Client: The target is the alkyl hydroperoxide reductase subunit C/thiol specific antioxidant domain-containing protein from Flammeovirga.

Target sequence: METFELRNYKGQVHRFQFENALIVFLPTVSSKLDKEHLHLLKKQMKVITKHVQNIFVIVHQNEEEISKVLKKKNFPFPILADSKARIAKQLQCYLLPIGIVQRSSFLYNINGALLFRKTFMSNIEEHFEFIYSPTE

Starting binder: DLEERIDIAFERLLKAGDELIQLARERLGDSPRGRRIRRRARRYMLRARRLYKSKGSKGFIEIAEKFRRRIERMRERVRQ

Here is the predicted structure of the unmutated complex.
């Protein structure tokens, strides 16, 4: 299983796999919708972690851009910079030639099987629909 | 909230454009018509992105919804 490395907006290296995790792609952290998405992830963390052990947020911005917005705010999950959209391209949630990472959520179980996928939205809550599914 | 509505309108347009591009690939492949339809969808998405990056000026929602409706009409024609 492939291991990925990205840096968060504080320069710290994080390693992760598509396994036992919720992987969230954001186009930025700058819009009101992005900030609401991050807030909801934080608010729902206990329920999310009944489904998977880890949460990773991967952002189509560099470390400096993310840092300017988030500065001293604390989140209980890594918020990782991927300005070249390397990971989003691999999961087919990068819009060419528009150059935008799609807002997306991918839920992987302990065996690396994809259990839930949402791209785009009519409302943010659609990205959290897996919460209402059985944890087994 | 107007900022949230602008963000949502933009994402709905991007979704509609992506769906049309995927459908055109599935039904029309690399045909001239398929390429033309995908190019038109991308043009609407790029125009909306430019307007969105200028901080969603007054009237953005109307423009994005107009573009989305045009994309949806093209999608319906491809389905037929």
């Amino acid at each position: 299983m492939e291991t990925f490395e990205l840096r968060n907006y504080k320069g710290q290296v994080h390693r992760f796999q598509f396994e036992n995790a919720l992987i969230v792609f954001l186009p930025t952290v700058s819009s009101k919708l992005d900030k609401e998405h991050l807030h909801l992830l934080k608010k729902q963390m206990k329920v999310i972690t009944k489904h998977v052990q880890n949460i990773f947020v991967i952002v189509h911005q560099n470390e400096e851009e993310i840092s300017k917005v988030l500065k001293k705010k604390n989140f209980p999950f890594p918020i990782l910079a991927d300005s070249k959209a390397r990971i989003a391209k691999q999961l087919q949630c990068y819009l060419l030639p528009i150059g935008i990472v799609q807002r997306s959520s991918f839920l992987y179980n302990i065996n690396g099987a994809l259990l839930f996928r949402k791209t785009f939205m009519s409302n943010i809550e659609e990205h959290f629909e897996f919460i209402y599914s059985p944890t087994e | 909230d107007l900022e949230e509505r602008i963000d949502i309108a933009f994402e709905r347009l991007l979704k509609a454009g992506d769906e049309l591009i995927q459908l055109a690939r599935e039904r029309l492949g690399d045909s001239p018509r398929g390429r033309r339809i995908r190019r038109r969808a991308r043009r609407y998405m790029l125009r909306a992105r430019r307007l969105y990056k200028s901080k969603g000026s007054k009237g953005f929602i109307e423009i994005a919804e107009k573009f989305r409706r045009r994309i949806e009409r093209m999608r319906e024609r491809v389905r037929q």

Consultant: Every structure and binding outcome here is predicted, and none is measured.

Client: Trial 1 changes binder lysine 15 to alanine and glycine 56 to aspartate. Lys15 rests against target Phe120, while Gly56 has no lasting target contact. Is association less stable?

Consultant: Yes, it is predicted to be less stable, so the starting design remains the incumbent. Ala15 still meets target Phe120 and Asp56 gains no partner, so the contacts leave this unexplained.

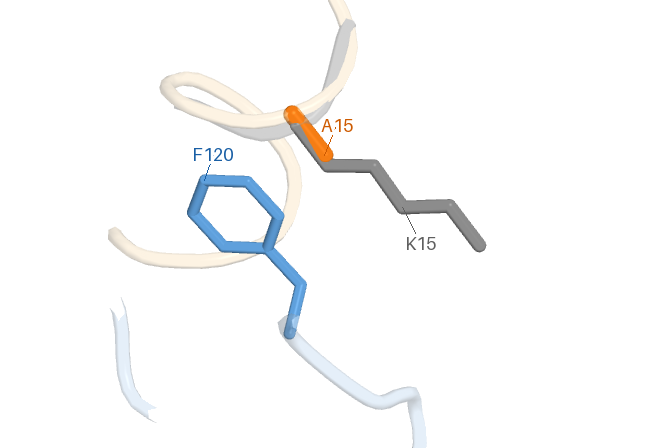
Lysine 15 to alanine beside target Phe120, with the old side chain gray, the new one orange and the target blue. In every panel, a dashed line is a polar contact in that particular model; the discussion ignores those that don't recur across predictions.

Client: Trial 2 changes lysine 15 to alanine, leucine 46 to arginine and lysine 53 to arginine. Leu46 touches target Ile98, and Lys53 is outside the interface. Is this a stronger binder?

Consultant: No, it is predicted to be far weaker, with no reliable binding arrangement to show which substitution matters.

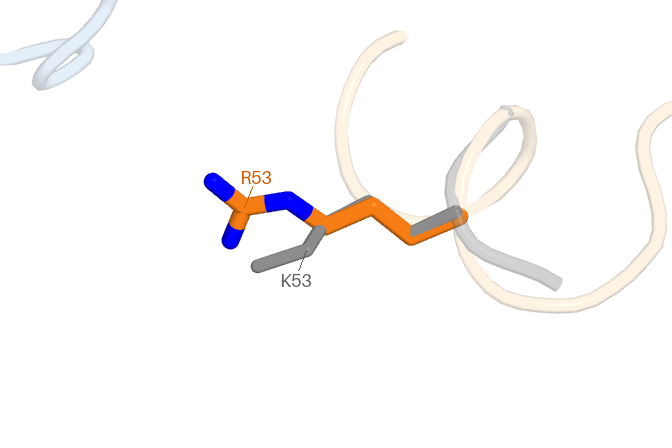
Lysine 53 to arginine, overlaid on the incumbent's pose, with no target residue near enough to draw.

Client: Trial 3 changes aspartate 1 to serine, glutamate 11 to aspartate and lysine 15 to glutamate. Asp1 and Glu11 form salt bridges with target Lys32 and Arg103, respectively. Stronger, weaker or no change?

Consultant: Far weaker in the prediction, with no convincing placement. The shorter Asp11 may struggle to reach target Arg103, though the other substitutions could contribute.

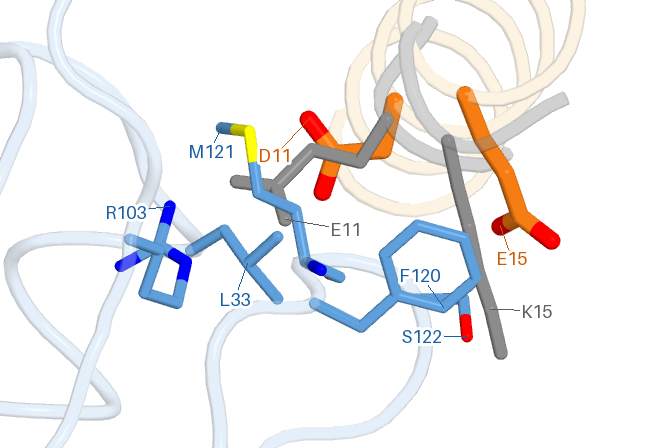
Glutamate 11 to aspartate and lysine 15 to glutamate, near target Arg103 and Phe120.

Client: Trial 4 changes aspartate 1 to asparagine and leucine 14 to phenylalanine. Leu14, on the first helix, sits against target Ile100 and Phe120. Is this deleterious?

Consultant: Yes, it is predicted to be severely deleterious, and the fit becomes uncertain. An aromatic ring may crowd that spot, although Asn1 also gives up a charge.

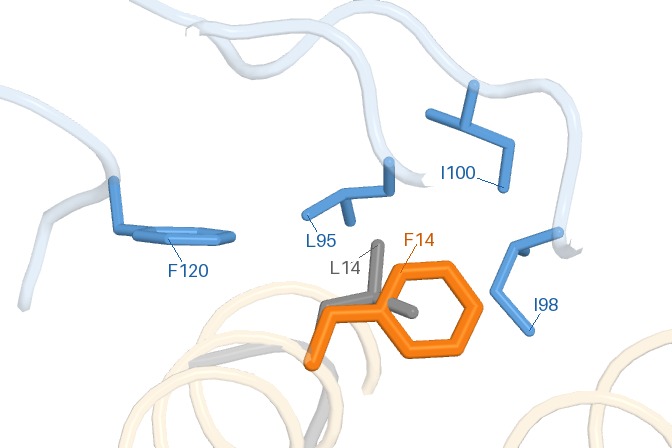
Leucine 14 to phenylalanine, overlaid on the incumbent's pose near target Ile100 and Phe120.

Client: Trial 5 changes glutamate 3 to arginine and aspartate 7 to asparagine. Glu3 touches target Lys32, and Asp7 hydrogen-bonds to the backbone of target Leu33. Would this hurt the grip?

Consultant: Yes, the modelled grip is much weaker, with no dependable pose. Arg3 might repel target Lys32, and neutral Asn7 might accept the backbone hydrogen bond less well.

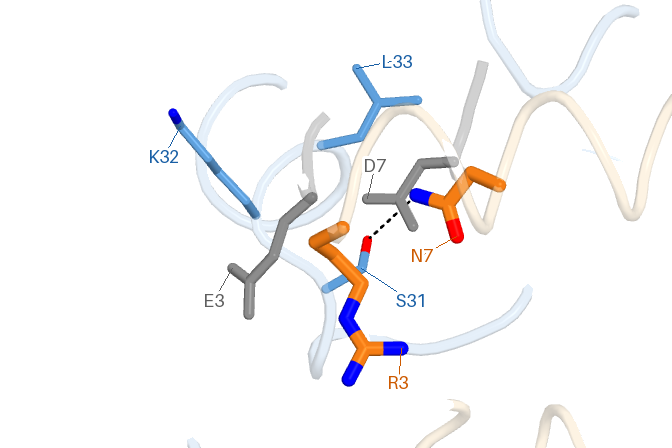
Aspartate 7 to asparagine and glutamate 3 to arginine, near target Ser31, Lys32 and Leu33.

Client: Trial 6 changes arginine 42 to valine and lysine 58 to arginine. Arg42, on the second helix, touches target Pro97, while Lys58 has no steady partner. Does this enhance binding?

Consultant: Yes, predicted binding improves, and this becomes the incumbent. Val42 meets both Pro97 and Ile98 on the target, while Arg58 stays outside the interface. A compact hydrophobic residue plausibly suits that nonpolar patch, but neither substitution is tested alone.

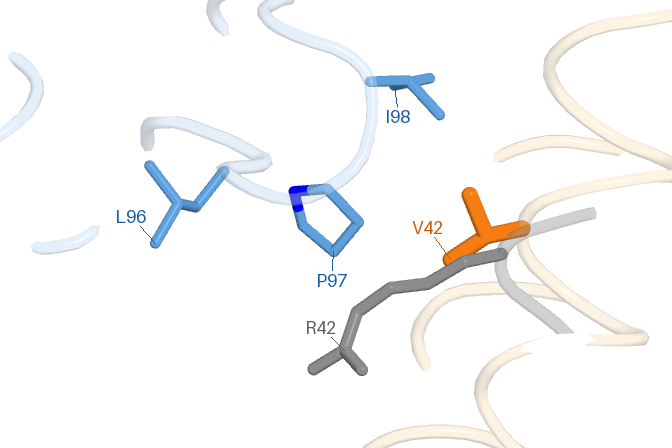
Arginine 42 to valine, near target Leu96, Pro97 and Ile98.

Client: Trial 7 changes glutamate 4 to leucine, lysine 15 to alanine and arginine 47 to glutamate. Glu4 grazes target Lys32 and Leu33, Lys15 meets target Phe120, and Arg47 lacks a lasting contact. Is association less stable?

Consultant: No, it is computed to be more stable, and all three carry forward. Leu4 settles against target Lys32 and Leu33, and Ala15 keeps its contact. Binder Leu14 also picks up target Ile100, and binder Asp18 hydrogen-bonds to target Gln102. Added nonpolar packing may help, though the credit belongs to the combination.

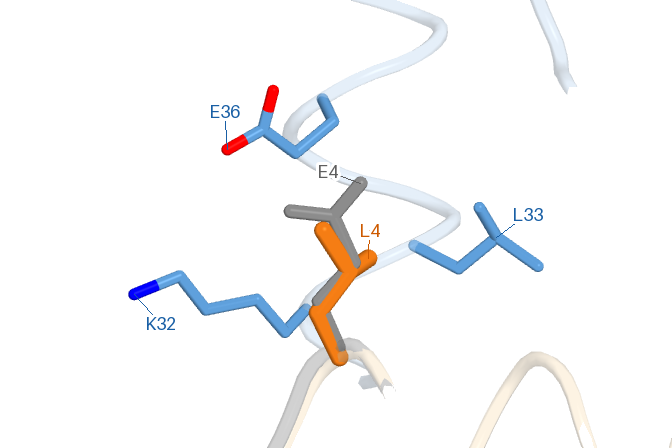
Glutamate 4 to leucine, near target Lys32, Leu33 and Glu36.

Client: Trial 8 changes aspartate 7 to glutamine, isoleucine 8 to methionine and glutamate 11 to glutamine. All three touch target Leu33. Asp7 also bonds to the target backbone, and Glu11 pairs with target Arg103. Is this stronger than the incumbent?

Consultant: No, it is predicted to be far weaker, and no trustworthy complex emerges. Neutralizing both acids probably undermines those polar anchors.

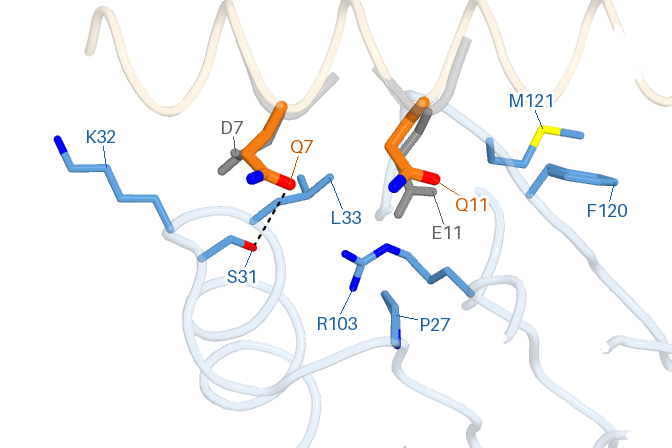
Glutamate 11 and aspartate 7, each to glutamine, near target Lys32, Leu33 and Arg103.

Client: Trial 9 changes aspartate 1 to serine, leucine 46 to arginine and arginine 49 to leucine. Asp1 pairs with target Lys32, and Leu46 touches target Ile98. Arg49 hydrogen-bonds to that isoleucine's backbone and lies against target Ile100. Stronger, weaker or no change?

Consultant: Essentially no predicted change, so the incumbent stays. Ser1 only brushes target Lys32, Arg46 bonds to the backbone of target Pro97, and Leu49 keeps target Ile100. Binder Ile8 loses target Leu33. The gain and losses may cancel.

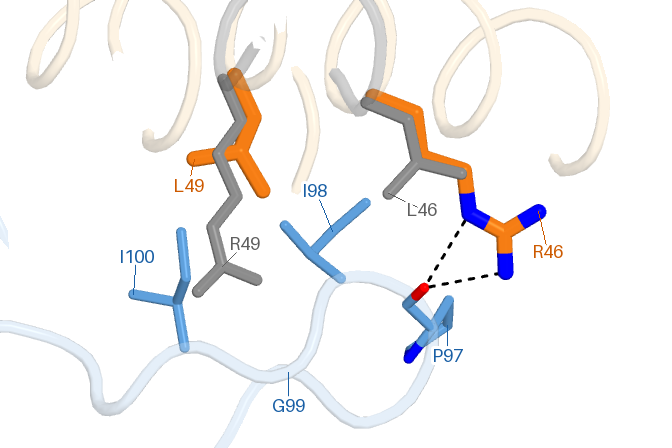
Arginine 49 to leucine and leucine 46 to arginine, near target Pro97, Ile98 and Ile100.

Client: Trial 10 changes glutamate 11 to aspartate, arginine 12 to glutamate and leucine 14 to alanine. Glu11 pairs with target Arg103, Arg12 skims target Ser122, and Leu14 meets target Ile100 and Phe120. Is this deleterious?

Consultant: Yes, predicted binding suffers greatly, with no credible pose. Shortening residues 11 and 14 may sacrifice both the salt bridge and nonpolar packing.

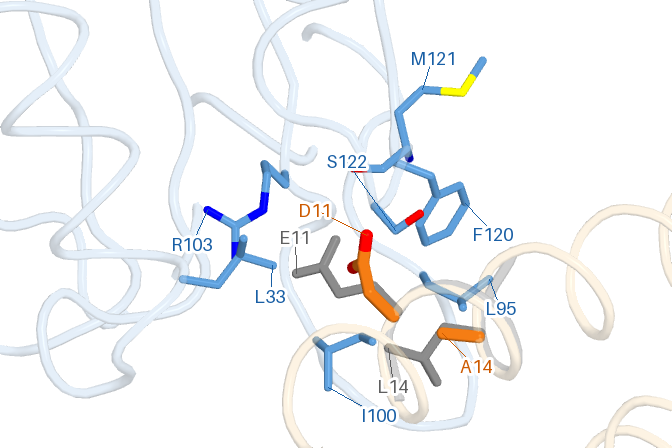
Glutamate 11 to aspartate and leucine 14 to alanine, near target Ile100, Arg103 and Phe120.

Client: Trial 11 changes aspartate 7 to glutamate and leucine 46 to alanine. Asp7 bonds to the backbone of target Lys32 and Leu33, and Leu46 touches target Ile98. Would this hurt the grip?

Consultant: Yes, it is expected to weaken sharply. Glu7 keeps the backbone bonds, but Ala46 scarcely reaches target Ile98, and binder Ile8 loses target Leu33. The longer acid may shift the helix, while alanine gives up packing and offers nothing in exchange.

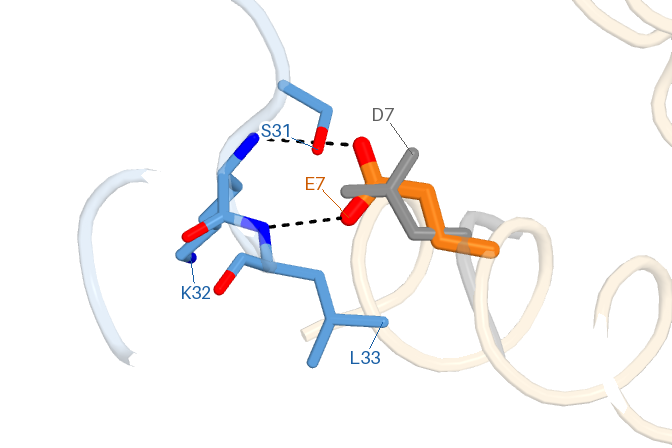
Aspartate 7 to glutamate, near target Ser31, Lys32 and Leu33.

Client: Trial 12 changes arginine 49 to leucine and serine 57 to proline. Arg49 engages target Ile98 and Ile100, while Ser57 sits in a loop outside the interface. Does this enhance binding?

Consultant: No, predicted binding is about the same, and the incumbent stays. Leu49 loses the backbone bond but keeps target Ile100, suggesting that bond is dispensable.

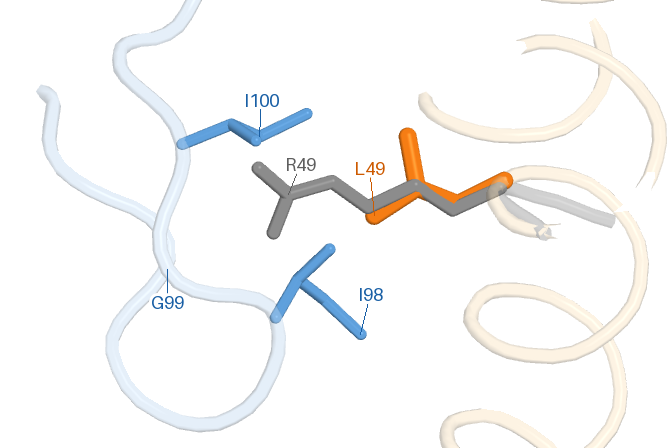
Arginine 49 to leucine, near target Ile98, Gly99 and Ile100.

Client: Trial 13 changes isoleucine 21 to leucine, leucine 46 to arginine and arginine 75 to isoleucine. Only Leu46 has a steady partner, target Ile98. Is association less stable?

Consultant: No, it is predicted to be more stable, making this the incumbent. Arg46 hydrogen-bonds to the backbone of target Pro97, Leu21 grazes target Leu95 and Pro97, and Ile75 has no lasting contact. Arginine suits a backbone carbonyl, but it also appears in trials 2 and 9, so its companions probably matter.

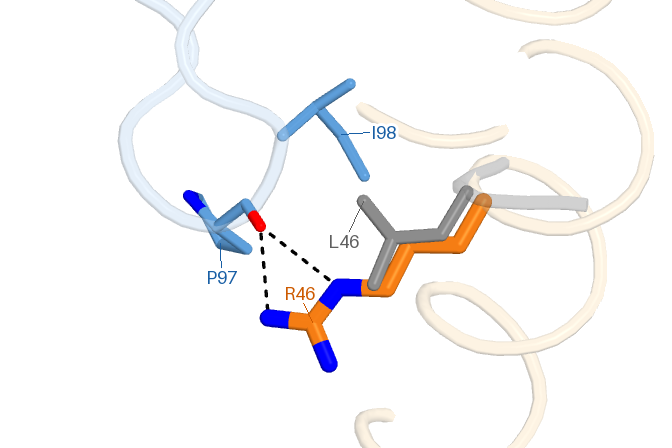
Leucine 46 to arginine, near target Pro97 and Ile98.

Client: Trial 14 changes isoleucine 8 to phenylalanine, valine 42 to glutamate and tyrosine 52 to phenylalanine. These touch target Leu33, Pro97 and, faintly, Ser31, respectively. Is this a stronger binder?

Consultant: No, it is modelled as weaker. Phe8 adds target Met121, Ser122 and Asn123, and binder Leu21 and Arg46 gain packing, but binder Arg12 loses target Ser122 and Phe52 has no steady contact. Glu42 still meets target Pro97, where a charge may suit the nonpolar surface poorly. Extra contacts need not mean a better design.

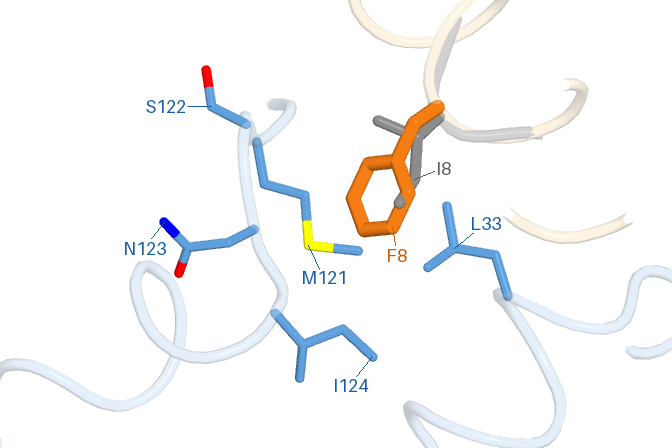
Isoleucine 8 to phenylalanine, near target Leu33, Met121, Ser122 and Asn123.

Client: Trial 15 changes arginine 5 to glutamate, arginine 49 to leucine and isoleucine 63 to arginine. Only Arg49 steadily engages the target, at Ile98 and Ile100. Stronger, weaker or no change?

Consultant: No appreciable change is predicted, so the incumbent stays. Leu49 again keeps only the packing with target Ile100, which appears sufficient.

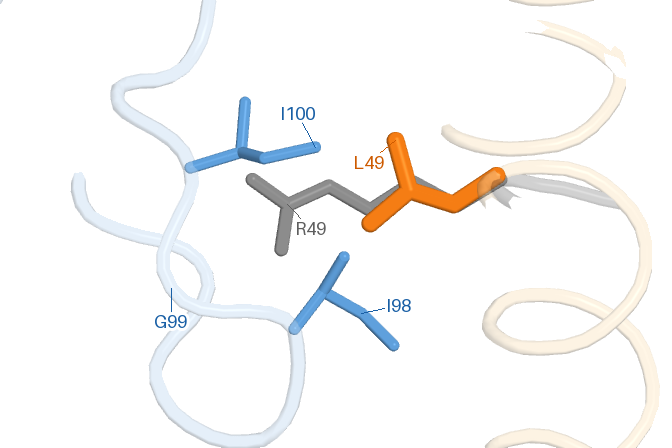
Arginine 49 to leucine, beside target Ile98, Gly99 and Ile100.

Client: Trial 16 changes aspartate 7 to asparagine, glutamate 11 to threonine and alanine 15 to leucine. Asp7 bonds to the target backbone, Glu11 pairs with target Arg103, and Ala15 touches target Phe120. Is this deleterious?

Consultant: Yes, it is predicted to be highly deleterious, leaving no reliable pose. Losing both acids is a likely cause, though the bulkier Leu15 could contribute.

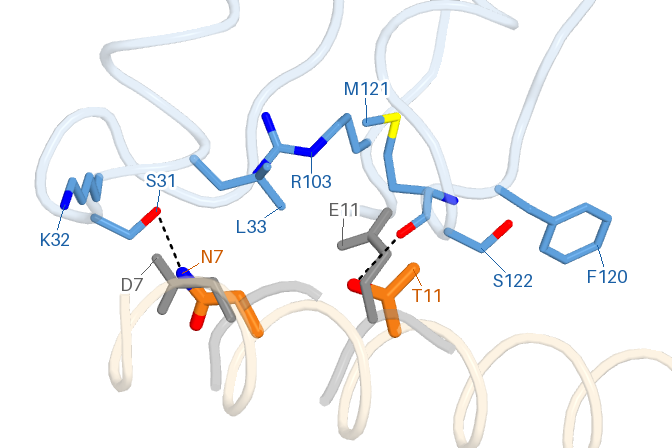
Glutamate 11 to threonine and aspartate 7 to asparagine, near target Lys32, Leu33 and Arg103.

Client: Which design is best overall?

Consultant: The trial 13 design, which also carries the substitutions from trials 6 and 7, is predicted to bind far better than the start.

Final binder: DLELRIDIAFERLLAAGDELLQLARERLGDSPRGRRIRRRAVRYMREARRLYKSKGSRGFIEIAEKFRRRIERMIERVRQ

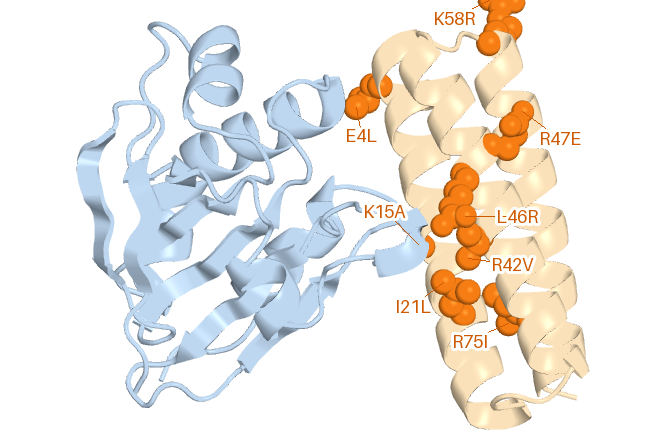
The final complex, with the target pale blue, the binder pale orange and side chains that differ from the start as orange spheres.

Client: What does this target want from a binder?

Consultant: On the binder's first helix, the predictions favor Asp7 against the backbone of target Lys32 and Leu33, Glu11 paired with target Arg103, and Leu14 against target Phe120. Every variant altering one of these fares far worse, though always alongside other substitutions. The favored design also places nonpolar Leu4 by target Leu33 and lets Asp18 bond to target Gln102.

On the second helix, they favor nonpolar Val42 and Met45 over target Pro97 and Ile98, with Arg46 donating a backbone hydrogen bond in the best combination. Binder position 49 accepts arginine or leucine against target Ile100. The predictions argue against neutralizing or resizing the acids at binder positions 7 and 11, changing the bulk at 14 and, more tentatively, placing a charge at 42.